# Fitting a minibinder to a HicB family antitoxin

A lone histidine stood out at the binding site, the only aromatic side chain on a helical surface rich in alanine, leucine and valine. The target was a HicB family antitoxin from an Acidimicrobiales toxin-antitoxin system, and the binder was a 93-residue minibinder that met it with its first two helices. All structures and outcomes here were computed, not measured.

Target sequence: MHLRPIINAVESALTAQGAVAGGDPAVEEAIEHLVRATGPALRQAALDLAEQAAAEVRAQLADRTVDVVLVDGEPSLRITDAPPSSDPSNEDLDARITLRITPSLKSLVEDAAEAAGASVNGWVLDALSKRANKASGNRGFRTTDSFDL

Starting binder: SLINLKTLITILKEMAEATIDEIKEVYEKSGGDLRKLEIFKELAPKFLEETFEVVKKKLGGIDEEEEEIAKEVLKALIEEVLKEIEKLEKENQ

In each trial, a script applied a set of swaps to the incumbent, the best design so far.

## Trial 1: E14->H/E84->V

By the model's reckoning, E14->H/E84->V made a stronger binder than the starting design. On helix 1, binder E14 had sat near target D48, acid beside acid. Histidine hydrogen-bonded to that aspartate instead, plausibly relieving the repulsion. Binder position 84, on helix 3, made no lasting contact either way, though neither swap was tested alone. Both were carried forward.

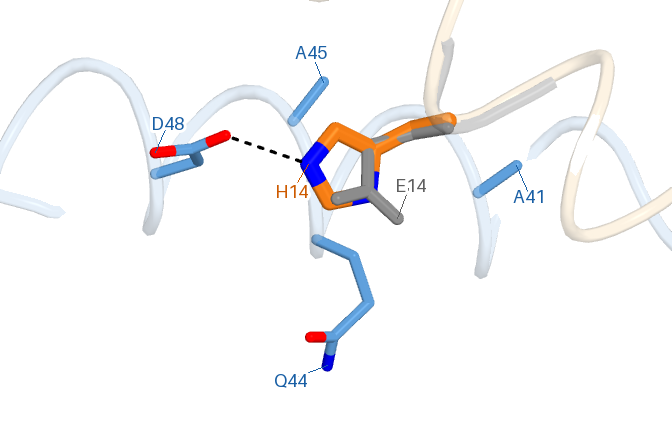
E14->H beside target A41, Q44, A45 and D48, with the old side chain gray, the new one orange and target residues blue. These views use one predicted model apiece and draw its polar contacts as dashes; the text counts only contacts that most of the models share.

## Trial 2: I11->T/T19->E/E22->D/R35->M

With I11->T/T19->E/E22->D/R35->M, predicted association deteriorated sharply. The shorter binder D22 lost the hydrogen bond to target H33, and binder M35 gave up a salt bridge to target D24. Binder T11 and E19 set polar groups against target L42 and L34, respectively, probably a poor match for leucines.

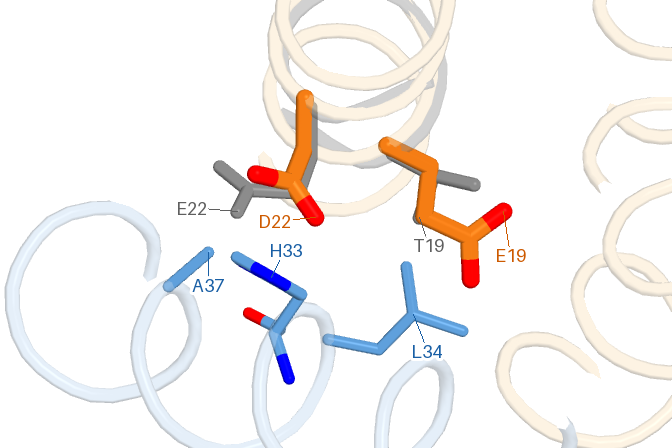
E22->D and T19->E near target H33, L34 and A37.

## Trial 3: E22->D/I39->V/F40->M/E50->N

Against the incumbent, E22->D/I39->V/F40->M/E50->N was predicted to give a poorer binder. Aspartate again missed the hydrogen bond to target H33. On helix 2, binder V39 and M40 kept their predecessors' partners, but N50 only grazed target A13, L14 and Q17, where glutamate had rested.

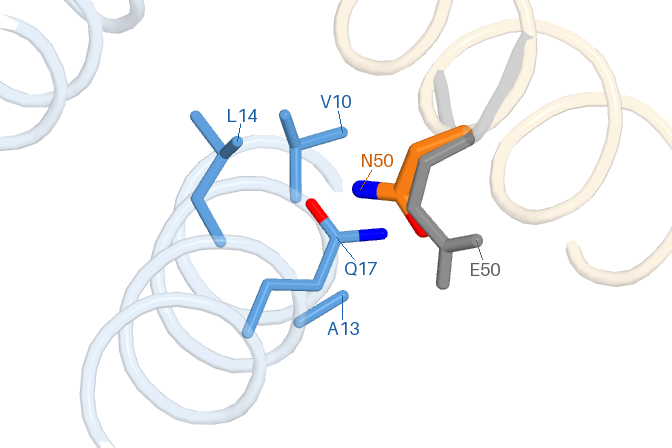
E50->N beside target V10, A13, L14 and Q17.

## Trial 4: H14->T/K36->N

The model judged the H14->T/K36->N variant a weaker binder. Binder T14 hydrogen-bonded to the backbone of target A41 but no longer reached D48, while binder N36 lost the salt bridge to target E29. The new bond apparently did not repay those losses.

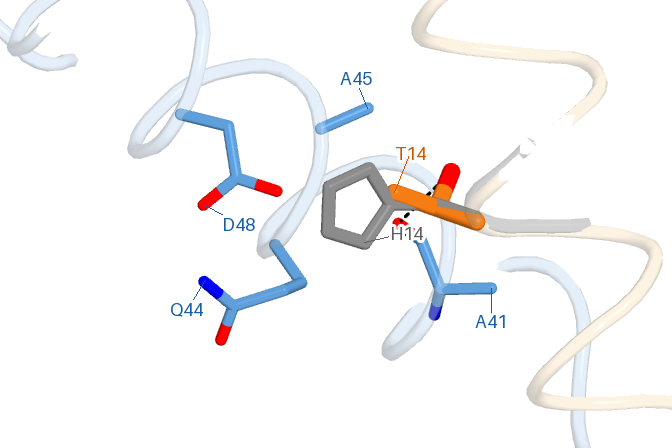
H14->T among target A41, Q44, A45 and D48.

## Trial 5: K6->H/F47->M/E50->R/V55->F

Modelled binding declined with K6->H/F47->M/E50->R/V55->F. Binder H6 traded a salt bridge with target E56 for a hydrogen bond to Q52. Binder M47 stayed on target L14 and L34, while binder R50 let go of target Q17. The larger binder F55 reached target I6, V10 and L42, but added hydrophobic contact did not rescue the set.

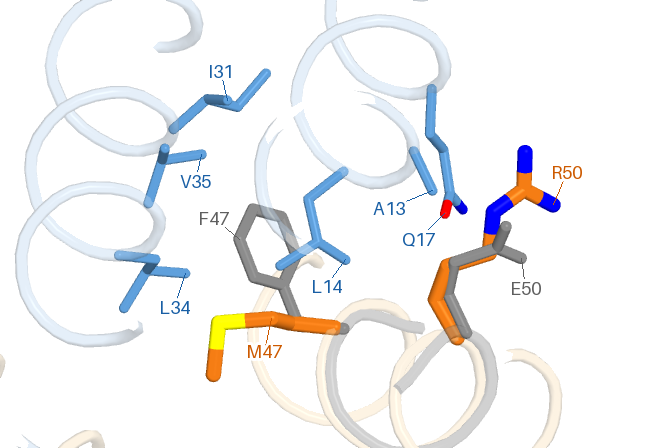
F47->M and E50->R near target A13, L14, Q17 and L34.

## Trial 6: A18->I/F40->M

A18->I/F40->M was predicted to leave the binder poorer. Binder I18 settled against target A37 and A41, which alanine had only brushed, and binder M40 still met target A30 and L34. The contacts did not explain the decline.

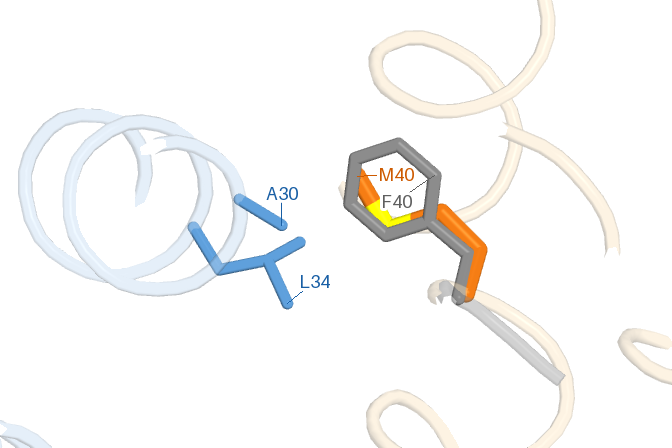
F40->M against target A30 and L34.

## Trial 7: T7->Y/T10->Y/M15->Q/E50->S

In the model, T7->Y/T10->Y/M15->Q/E50->S bound more weakly than the incumbent. The tyrosines broadened contact around target L49. However, binder Q15 barely reached target T38 and L42, where methionine had nestled, and binder S50 exchanged contact with target A13 and L14 for a hydrogen bond to Q17. Lost nonpolar contact may have outweighed the gains.

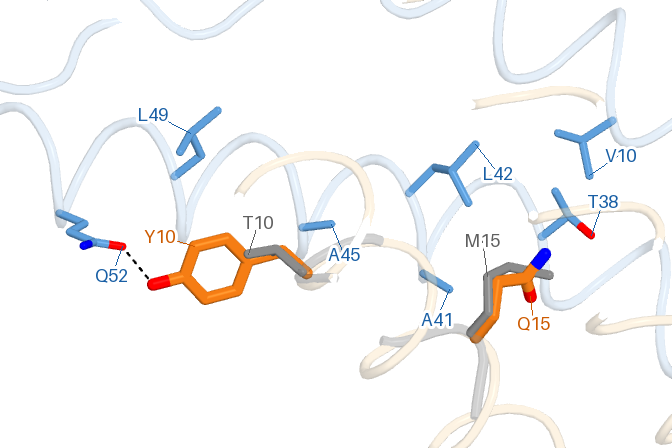
T10->Y and M15->Q near target T38, L42, L49 and Q52.

## Trial 8: H14->L/L43->M

With H14->L/L43->M, computed association fell steeply. Leucine's side chain cannot form hydrogen bonds, so binder L14 lost the link to target D48. On helix 2, binder M43 retained target V27 and I31 but left A30. Either change could have mattered.

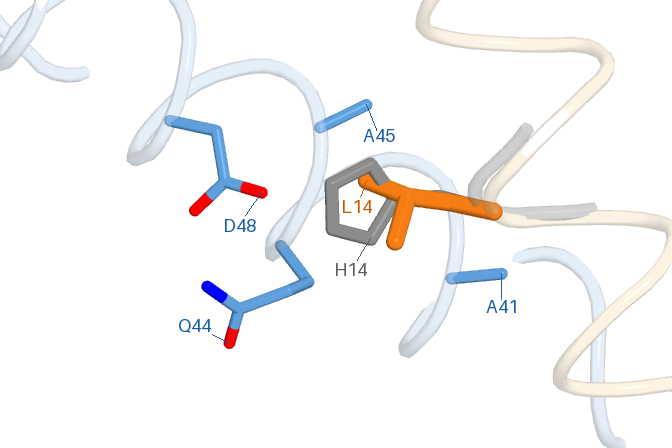
H14->L beside target A41, Q44, A45 and D48.

## Trial 9: T10->Y/I11->M/H14->Y/M15->F

T10->Y/I11->M/H14->Y/M15->F was predicted to leave binding about unchanged. Binder Y10 and Y14 preserved the hydrogen bonds to target Q52 and D48, respectively. Binder M11 extended to target M1 and I6, and binder F15 shifted from target L42 toward L14, while the salt bridge to target E56 disappeared. Helix 1 seemed to have room for larger side chains, but the incumbent stayed.

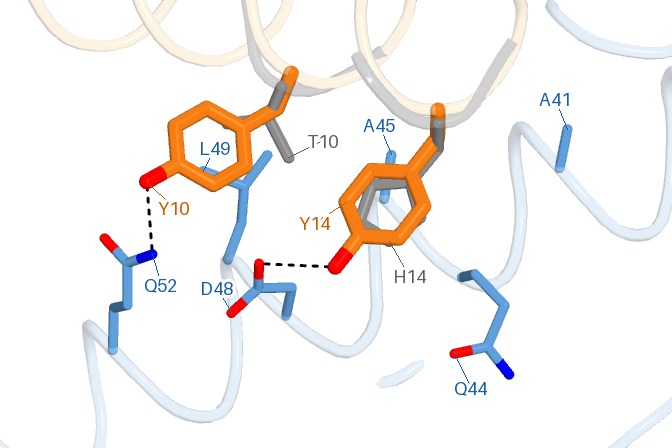
H14->Y and T10->Y along target Q44, A45, D48, L49 and Q52.

## Trial 10: T10->G/M15->F/E22->Q/K36->E

By the model's estimate, T10->G/M15->F/E22->Q/K36->E made a far weaker binder. Glycine, which tends to destabilize helices, removed nearly all contact at binder position 10, and binder F15 left target T38 and L42 for L14. Binder Q22 touched target H33 without hydrogen-bonding. Binder E36 lost the bridge to target E29 and brought a like charge near target D24.

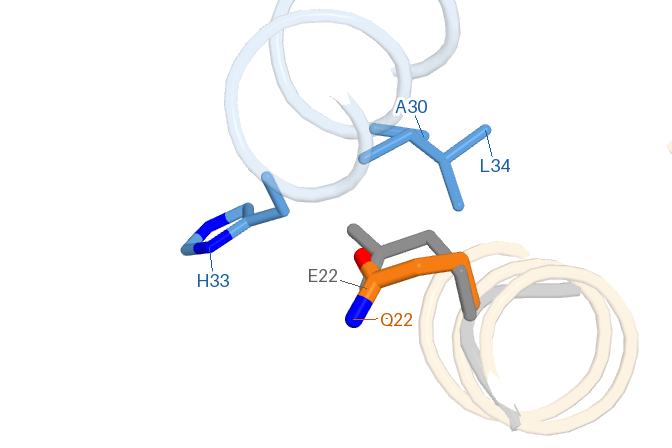
E22->Q near target A30, H33 and L34, with the old binder laid onto the new pose.

## Trial 11: I39->W/E50->W

Predicted association worsened with I39->W/E50->W. Binder W39 moved off target V27 toward E29 and A30, and binder W50 lost target A13. The bulky rings may have fitted these helical surfaces less snugly than the side chains they replaced.

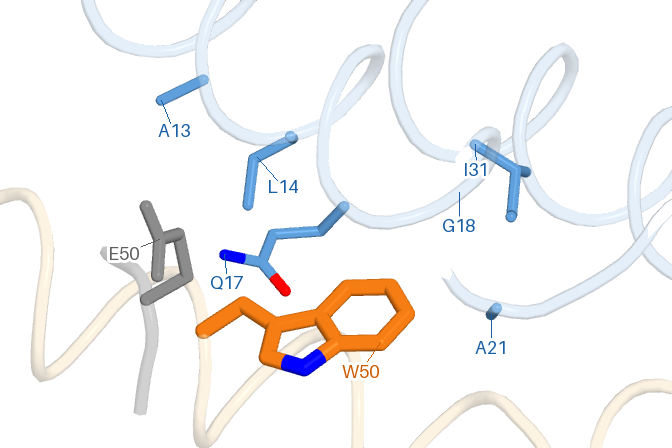
E50->W near target A13, L14, Q17 and I31.

## Trial 12: T7->V/R35->H

T7->V/R35->H left expected binding much as it was, and neither swap was kept. Binder V7, similar in shape to threonine, still leaned on target L49. Binder H35 lost the salt bridge to target D24, suggesting that this pairing was dispensable.

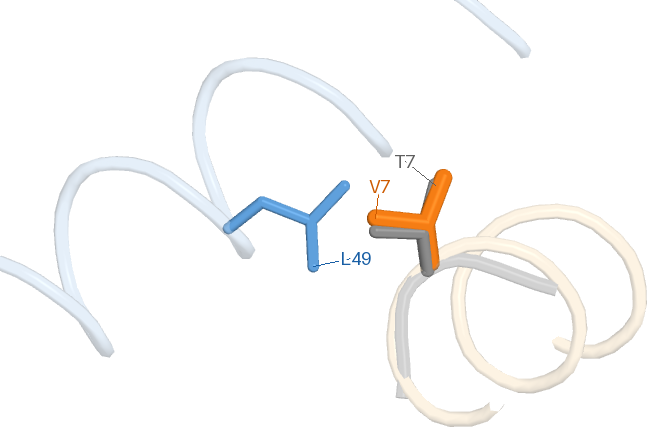
T7->V against target L49.

## Trial 13: T7->V/A18->V/I39->L/K58->N

The model rated the T7->V/A18->V/I39->L/K58->N variant a much weaker binder. Binder V7 kept target L49, binder V18 pressed on target A37 and A41, and binder position 58 remained peripheral. Binder L39 lost target V27, and neighbouring binder L43 lost target A30. Helix 2 may have been seated less well, though these modest changes hardly explained so large a drop.

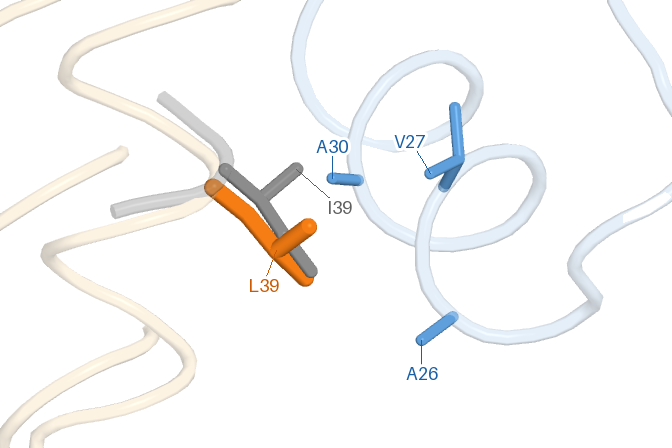
I39->L beside target A26, V27 and A30.

## Trial 14: T10->I/I11->D/I39->V/F40->V

With T10->I/I11->D/I39->V/F40->V, modelled association deteriorated. Binder I10 lost the hydrogen bond to target Q52, and binder D11 placed a charge against target L42, a likely penalty. Binder V39 kept its partners, but V40 fell short of target L34 and only skimmed A30, both previously covered by phenylalanine.

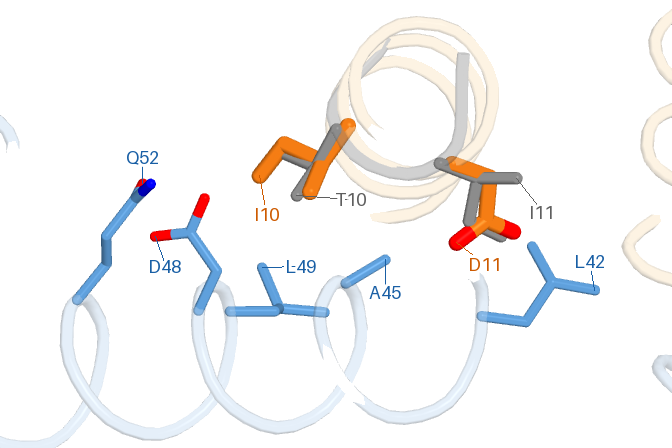
T10->I and I11->D near target L42, A45, D48, L49 and Q52.

## Trial 15: T7->I/V55->I

Against the incumbent, T7->I/V55->I was predicted to make little difference. Binder I7 stayed on target L49, and binder I55 firmed up a glancing contact with target V10. Both hydrophobic swaps seemed tolerated, but they were not carried forward.

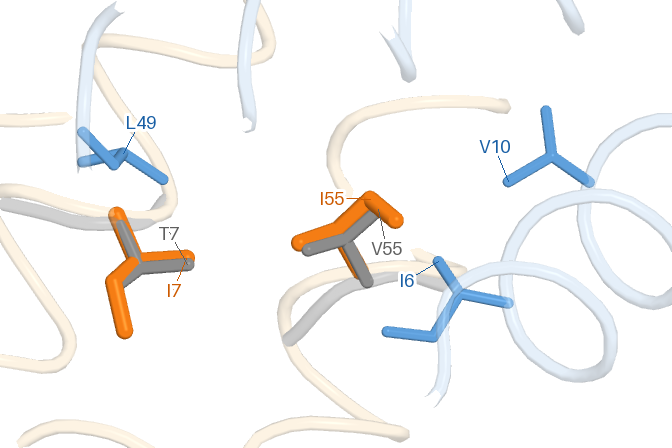
T7->I and V55->I with target I6, V10 and L49.

## Trial 16: R35->L/F40->L/F47->H/E50->Y

By the model's reckoning, R35->L/F40->L/F47->H/E50->Y bound about as well as the incumbent, which stayed. Binder H47 and Y50 gained hydrogen bonds to target T38 and Q17, respectively, and binder L40 held target A30 and L34. Binder L35 lost the bridge to target D24, and binder L43 slipped off target V27 and A30. Gains and losses perhaps cancelled.

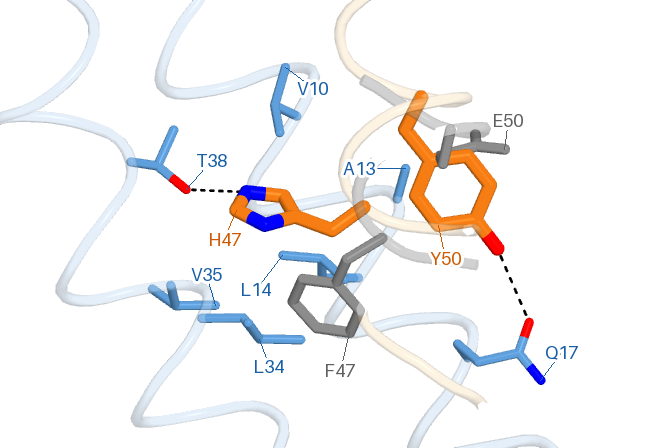
F47->H and E50->Y near target L14, Q17, L34 and T38.

## Trial 17: I11->F/K46->I/F47->A/E50->I

With I11->F/K46->I/F47->A/E50->I, predicted association improved. Where binder I11 had met only target L42, phenylalanine also reached target M1, L3, A45 and L49. Binder I46 settled against target Q17, and binder I50 replaced a charge with a nonpolar side chain over target V10, A13 and L14. Binder A47 largely withdrew from target L14 and L34. A better overall hydrophobic fit was a plausible cause, though no swap was isolated. All four were kept.

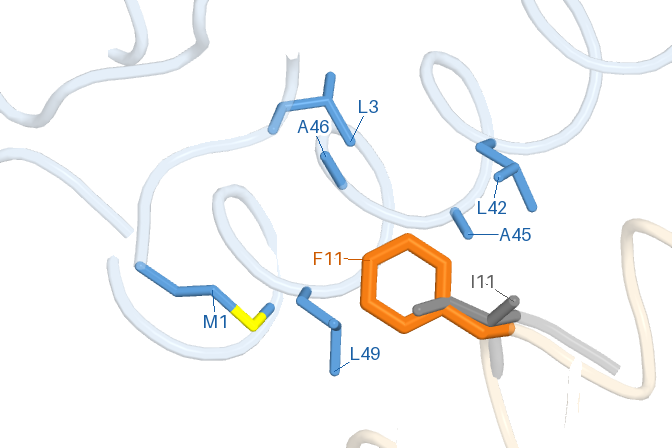
I11->F among target M1, L3, L42, A45, A46 and L49.

## The resulting design

The best design combined E14->H/E84->V with I11->F/K46->I/F47->A/E50->I. It was predicted to bind far better than the starting design, with a confidently modelled interface.

Final binder: SLINLKTLITFLKHMAEATIDEIKEVYEKSGGDLRKLEIFKELAPIALEITFEVVKKKLGGIDEEEEEIAKEVLKALIEEVLKVIEKLEKENQ

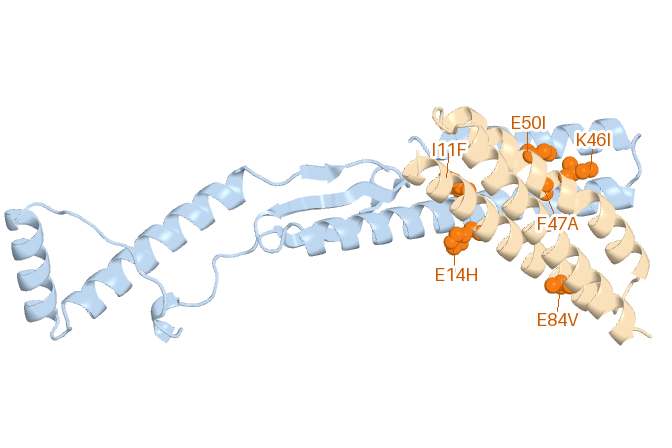
The final complex, with the target pale blue, the binder pale orange and side chains that differ from the start as orange spheres.

## What this target wants

Because swaps always came in groups, these preferences remain inferences. On binder helix 1, the predictions favored a large hydrophobe at position 11, with phenylalanine spanning target M1, L3, L42 and L49. At binder position 14 they favored a hydrogen-bond donor able to reach target D48, such as histidine or perhaps tyrosine. Binder T10 and M15 supplied nearby contact, while binder E22 made a hydrogen bond to target H33 that neither aspartate nor glutamine reproduced.

On helix 2, they favored binder K36 opposite target E29, and binder I39, F40 and L43 over the nonpolar residues between target A26 and L34. Binder I50 and V54 covered the patch around target V10. Binder positions 7, 35 and 47 were more forgiving.

The predictions disfavored sets that put a polar residue at binder position 11, glycine at 10 or a branched side chain at 18, along with every set that replaced binder E22, K36, I39 or L43. Overall, they favored well-fitted nonpolar side chains on the hydrophobic surface, with polar partners for target E29, H33 and D48.